Side-chain swaps in an antibody against a Maribacter fibronectin type-III domain

The target is a fibronectin type-III domain-containing protein from Maribacter sp. ACAM166.

Target sequence: MNLVWKSEDFDNDIIGYNVYFGESTDPTLFETDVVETRFNGIAVNPGKTYYWNIVTKNSIGNESVSPIFTFTVG

Starting antibody Fv, numbered sequentially along each chain: VH: QVQLVQSGAEVKKPGASVKVSCKASGYTFIDHSIHWVRQAPGQGLEWMGWISPRSGSTNYTQMFQGRVTMTRDTSISTAYMEVSRLRSDDTAVYYCARHERDPRSFWTLDVWGKGTTVTVSS VL: QSALTQPPSASGSPGQSVTISCTGTSSDVGSLYYVSWYQQHPGKAPKLMIYEVSKRPSGVPDRFSGSKSGNTASLTVSGLQAEDEADYYCSSVVKSRKLVFGGGTKLTVL

All structures and binding outcomes here are in silico predictions, not measurements.

The first step combines heavy S52N, heavy R54W and light Y33F, which together are expected to weaken binding greatly. In the starting CDR-H2, heavy Ser52 hydrogen-bonds to target Glu31, while heavy Arg54 forms a salt bridge with it. Light Tyr33 rests against target Ile60 and Gly61. The variant cannot be placed reliably on the target. Losing the salt bridge may matter, but no single swap can be blamed.

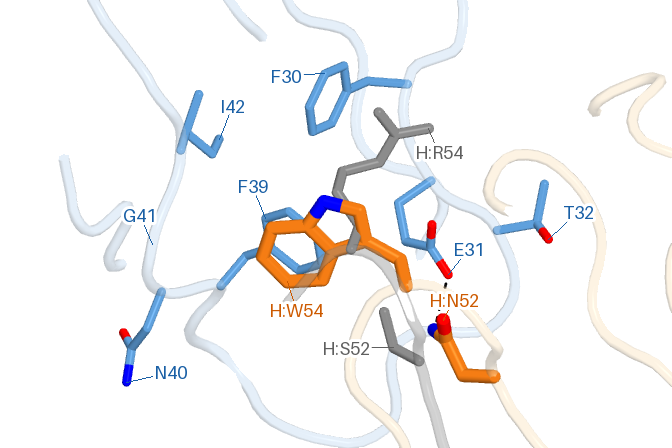
Heavy R54W and S52N near target Phe30, Glu31 and Phe39, with old side chains in gray, new ones in orange and target residues in blue. Here and below, any dashes link polar atoms that lie close in one sampled model; only those that persist from model to model count as bonds in the text.

In the heavy W107R variant, predicted recognition of the target is far poorer. Heavy Trp107, in CDR-H3, lies against target Asp33 and Val35 and bonds to Asp33 through its backbone. Arginine yields no dependable complex, perhaps because a flexible, charged chain replaces the broad ring poorly.

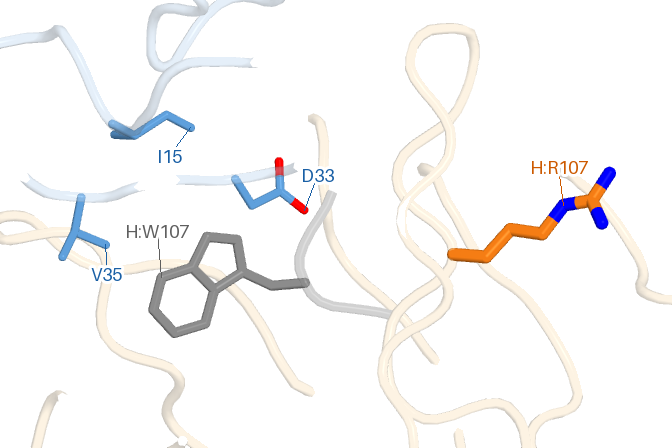
Heavy W107R, overlaid on the earlier design's pose, near target Ile15, Asp33 and Val35.

Should the binder carry heavy S55A, its predicted affinity will hold about steady. Serine and alanine both touch target Phe39 from this CDR-H2 position, so the hydroxyl seems dispensable. The starting design remains the best so far.

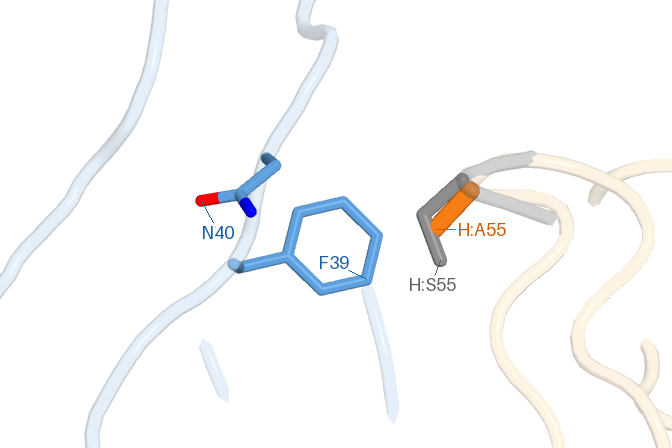
Heavy S55A beside target Phe39 and Asn40.

The heavy S55T change hurts predicted binding. Threonine still meets target Phe39, but nearby heavy Ser52 loses its hydrogen bond to target Glu31. That indirect loss may account for the decline.

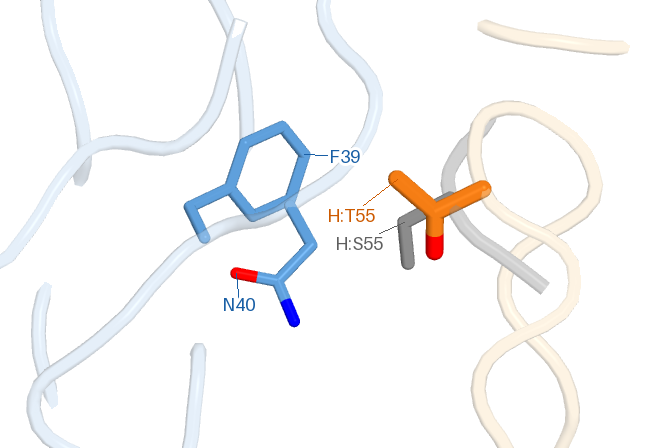
Heavy S55T beside target Phe39 and Asn40.

Modeling suggests that, upon heavy S55V, H99N and D102T, the binder gains affinity. Heavy Val55 reaches target Gly41 as well as Phe39, a nonpolar patch that plausibly suits it. In CDR-H3, heavy Asn99 keeps histidine's hydrogen bond to target Asp33, and heavy Thr102 grazes target Thr32 where aspartate had no lasting contact. Shedding a negative charge may also help near this acidic stretch. The swaps share the credit, and all three enter the best design so far.

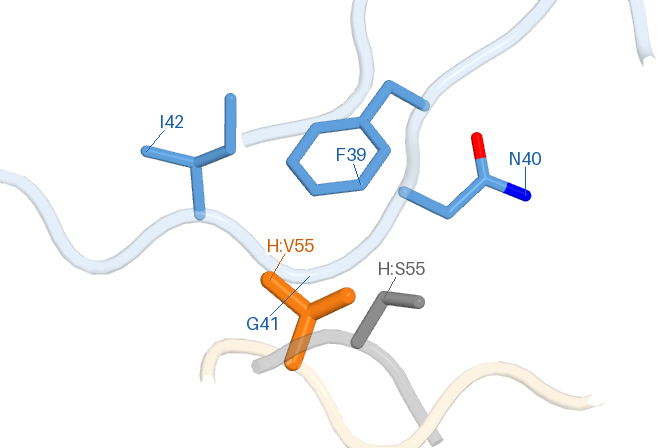
Heavy S55V near target Phe39, Asn40 and Gly41.

Heavy S52R is expected to weaken binding greatly on this design. Arginine turns serine's hydrogen bond with target Glu31 into a salt bridge, bonds to the backbone of target Thr32 and Asp33, and touches target Val34. Although CDR-H3 picks up some contacts, heavy Asn99, Arg101 and Ser105 let go of target Asp33, Leu29 and Lys57, respectively. The local gains seem to come at the cost of that loop's seating.

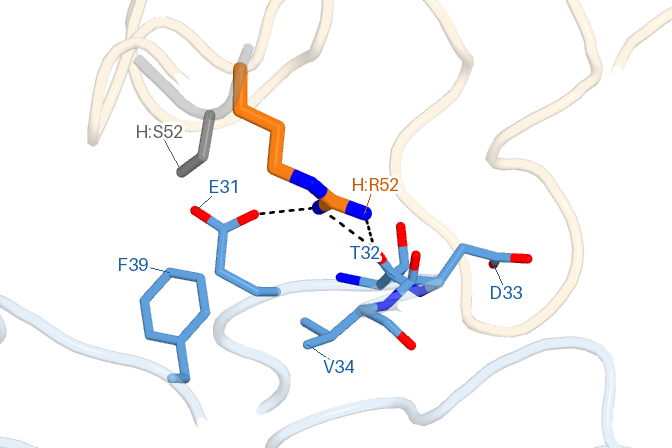
Heavy S52R near target Glu31, Thr32, Asp33 and Val34.

In the variant with heavy W107G, light L32G and light Y33I, predicted recognition is far poorer. Heavy Trp107 gives up the ring that covers target Asp33 and Val35, and light Tyr33 the ring against target Ile60 and Gly61, while light Leu32 has no lasting contact to lose. No reliable complex emerges, and the three effects cannot be separated.

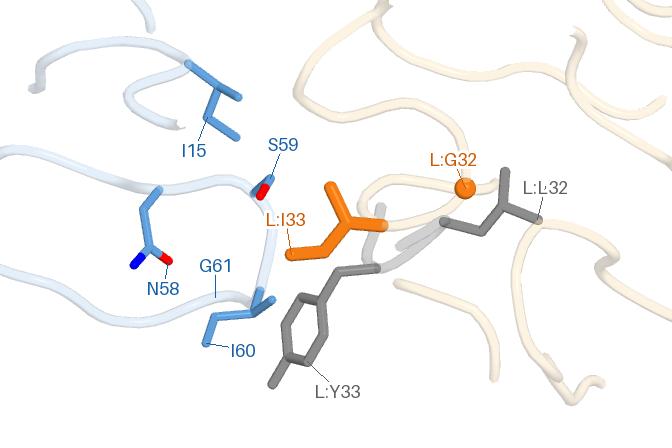
Light Y33I and L32G near target Ser59, Ile60 and Gly61.

Should the binder carry heavy I30T, heavy F106L and light L32G, its predicted affinity will fall steeply. Heavy Ile30, in CDR-H1, only brushes target Glu31, but heavy Phe106 nestles among target Ile15, Gly16, Asp33 and Lys57. Leucine may fill that space less well, though the variant's placement is too uncertain to tell.

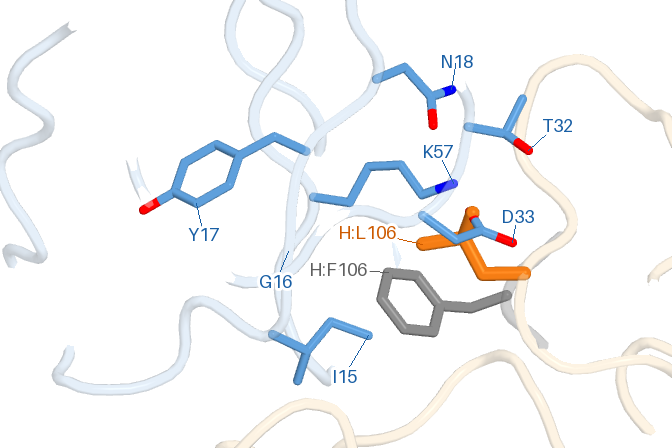
Heavy F106L, overlaid on the earlier design's pose, near target Ile15, Gly16, Asp33 and Lys57.

The light L32G change, made alone, badly hurts predicted binding and again leaves no trustworthy complex. Contacts do not explain this, since light Leu32 makes no steady ones with the target. It may support CDR-L1, which glycine would loosen. This swap could suffice to explain the previous two results, so they say little about its companions.

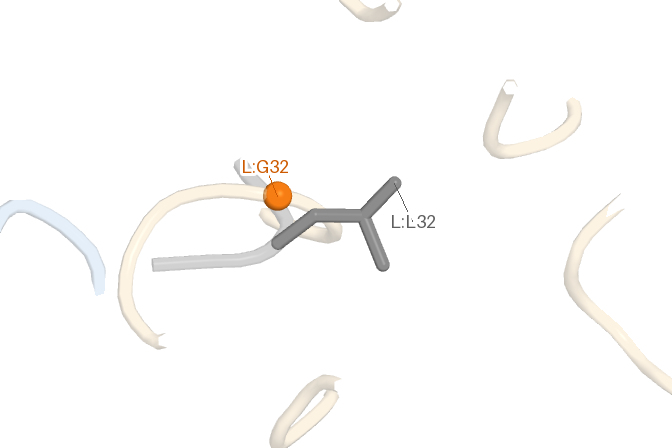
Light L32G, with no target residue close enough to be drawn.

Modeling suggests that, upon heavy S33Q, the binder gains affinity. Serine at this CDR-H1 position has no stable contact, whereas the longer glutamine hydrogen-bonds to the backbone of target Thr32 and Asp33. An amide is a natural partner for exposed backbone groups on a strand. Heavy Arg104 also gains a salt bridge to target Glu63. The swap joins the best design so far.

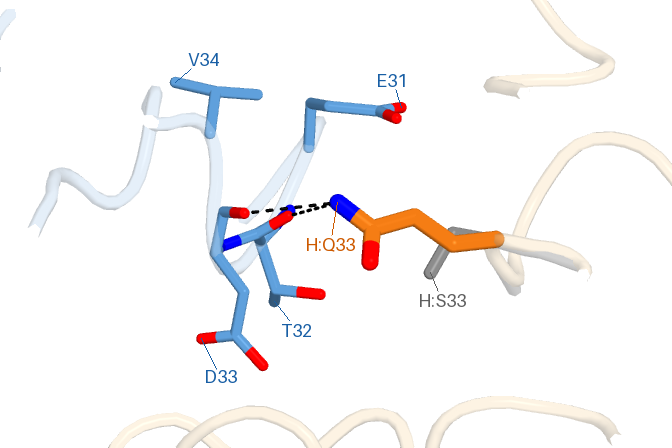
Heavy S33Q near target Glu31, Thr32, Asp33 and Val34.

Heavy W107R, tried on this newer design, is expected to weaken binding. Arginine keeps the backbone bonding to target Asp33 and adds a salt bridge to it, but loses tryptophan's contact with target Val35. Heavy Trp50 shifts from target Val34 to Val35. The charge pair apparently does not repay the loss of the ring.

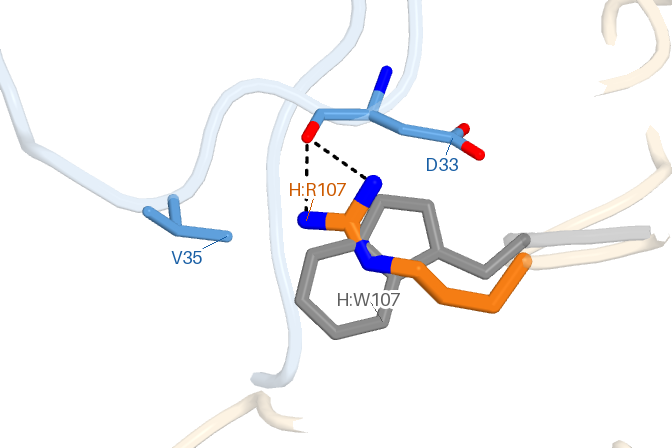
Heavy W107R beside target Asp33 and Val35.

In the heavy F106H variant, predicted recognition is far poorer. Of phenylalanine's partners, target Ile15, Gly16, Asp33 and Lys57, histidine retains only Lys57. Heavy Pro103 also loses its backbone bond to that lysine. A smaller, more polar ring seems a poor match for this site.

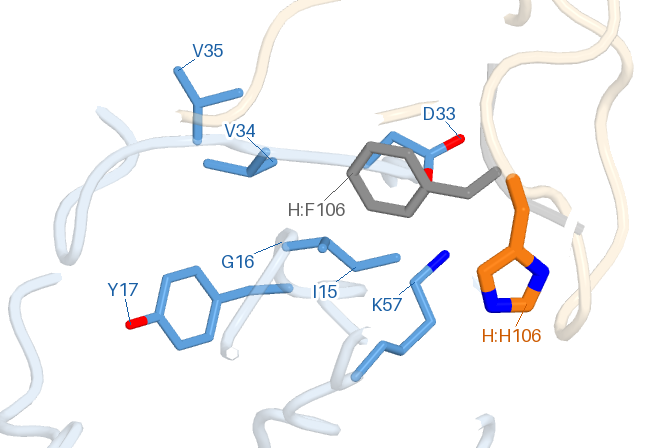
Heavy F106H near target Ile15, Gly16, Asp33 and Lys57.

Should the binder carry light R97Y, its predicted affinity will fall. Light Arg97, in CDR-L3, lies along target Ile14, Ile15 and Val35 and hydrogen-bonds to the backbone of Ile14 and Val35. Tyrosine still touches target Ile15 and Val35 but makes no such bonds, suggesting that arginine's hydrogen-bonding tip matters beyond its bulk.

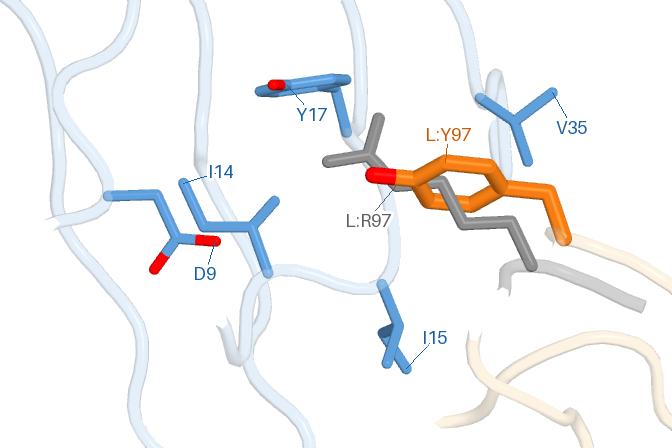
Light R97Y near target Ile14, Ile15 and Val35.

The heavy R54L change severely hurts predicted binding. Leucine can reproduce neither arginine's salt bridge to target Glu31 nor its hydrogen bond to the backbone of target Phe30, and the variant finds no convincing placement. Nonpolar bulk alone appears insufficient here, which also fits the first step.

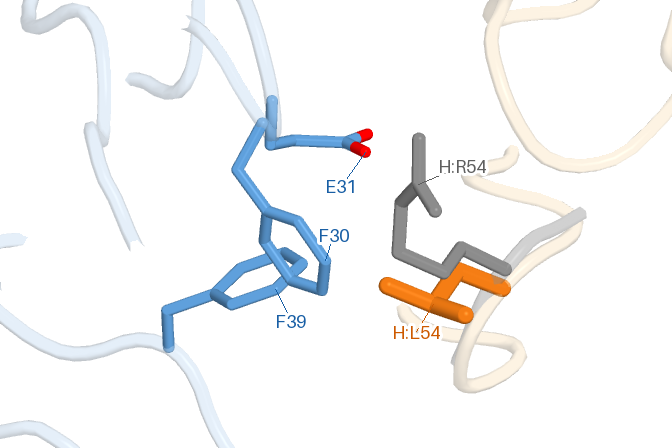
Heavy R54L, overlaid on the earlier design's pose, near target Phe30, Glu31 and Phe39.

Modeling suggests that, upon heavy W107K, the binder loses affinity. Lysine preserves the bond from its own backbone to target Asp33, but loses tryptophan's packing on target Asp33 and Val35 and forms no salt bridge. As with arginine, positive charge seems no substitute for aromatic surface.

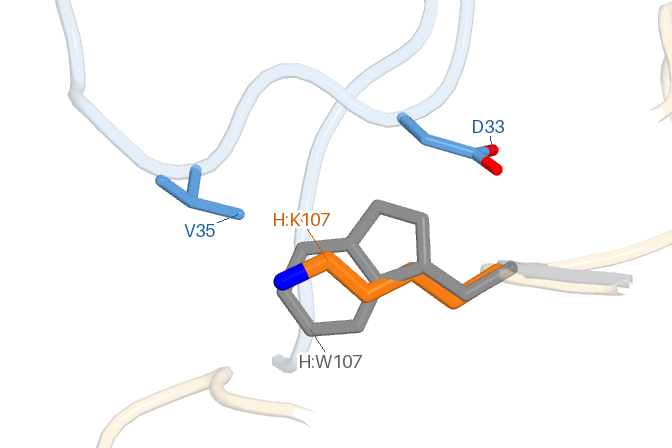
Heavy W107K beside target Asp33 and Val35.

Heavy S52R, now in the presence of heavy Gln33, is expected to improve binding. Arginine again replaces serine's hydrogen bond to target Glu31 with a salt bridge, and it touches target Val34 and Phe39. It also takes over Gln33's bonds to the backbone of target Thr32 and Asp33. This time the CDR-H3 contacts survive, and heavy Phe106 extends to target Val35. Only heavy S33Q distinguishes this background from the earlier attempt, so glutamine may help accommodate arginine, though the contacts do not show how. The swap enters the best design so far.

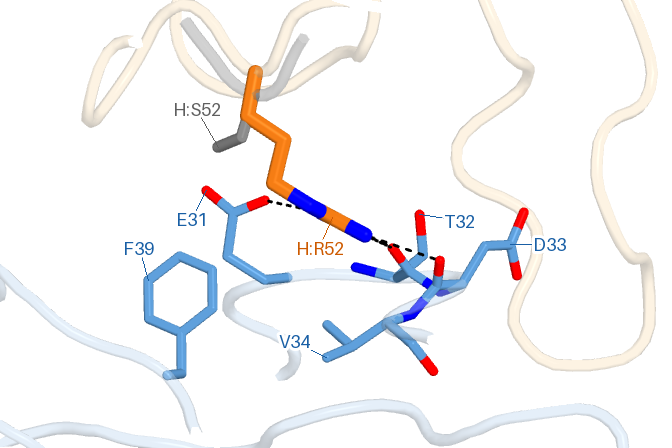
Heavy S52R near target Glu31, Thr32, Asp33, Val34 and Phe39.

In the heavy F106D variant, predicted recognition is far poorer. Aspartate forms a salt bridge with target Lys57, but sits close to the like charge of target Asp33 and abandons target Ile15, Gly16 and Val35. Heavy Asn99, Arg101 and Pro103 lose contacts too. Together with the histidine result, this suggests that the site needs a large nonpolar group.

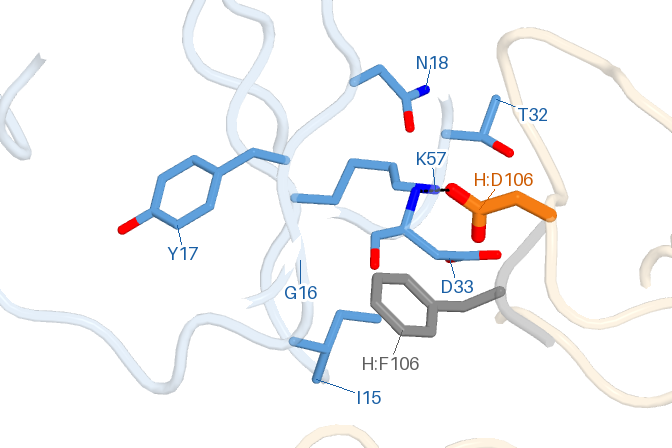
Heavy F106D near target Ile15, Gly16, Asp33 and Lys57.

Should the binder carry heavy V55I, its predicted affinity will fall. Isoleucine touches target Phe39 and Gly41 just as valine does, and neighboring residues even add some packing. The contacts do not explain the decline, although room may be limited. Valine stays.

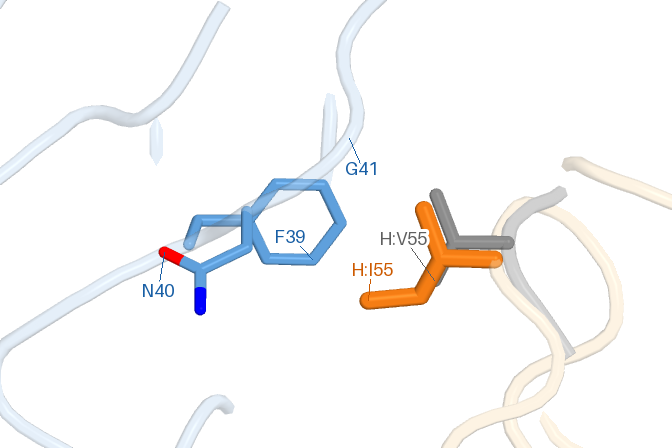
Heavy V55I beside target Phe39, Asn40 and Gly41.

The best design overall carries heavy S33Q, S52R, S55V, H99N and D102T, with the light chain unchanged. Its modeled complex is confident, and it is predicted to bind far better than the starting antibody.

Final sequence: VH: QVQLVQSGAEVKKPGASVKVSCKASGYTFIDHQIHWVRQAPGQGLEWMGWIRPRVGSTNYTQMFQGRVTMTRDTSISTAYMEVSRLRSDDTAVYYCARNERTPRSFWTLDVWGKGTTVTVSS VL: QSALTQPPSASGSPGQSVTISCTGTSSDVGSLYYVSWYQQHPGKAPKLMIYEVSKRPSGVPDRFSGSKSGNTASLTVSGLQAEDEADYYCSSVVKSRKLVFGGGTKLTVL

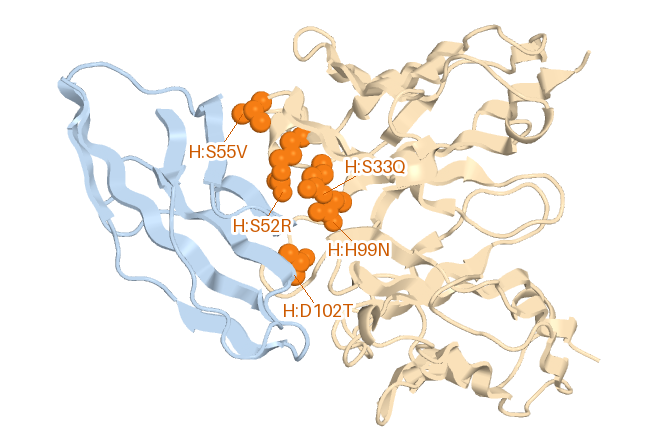
The whole final complex, with the target in pale blue, the binder in pale orange and the side chains that differ from the start as orange spheres.

The predictions favor a binder that meets the target's strand from Phe30 to Val34 with positive charge and hydrogen bonds. Target Glu31 pairs with arginines at heavy 54 and 52, the latter favored only once heavy Gln33 is present. Target Asp33 takes hydrogen bonds from heavy Asn99 and the backbone of heavy Trp107. Farther along the interface, heavy Arg104 pairs with target Glu63.

They also favor large aromatic side chains in CDR-H3: heavy Phe106 against target Ile15, Gly16, Val35 and Lys57, and heavy Trp107 over target Asp33 and Val35. Heavy 55 appears suited to a compact residue such as valine beside target Phe39, though valine's own contribution is not isolated. On the light chain, the predictions favor Arg97 for bonding to the target backbone around Ile14, and keeping Leu32 despite its lack of direct contact.

They disfavor polar or acidic residues at heavy 106, basic residues in place of heavy Trp107, nonpolar replacements for heavy Arg54, threonine or isoleucine at heavy 55, and glycine at light 32. On this target, a new salt bridge is favored only when the surrounding packing and the CDR-H3 contacts survive it.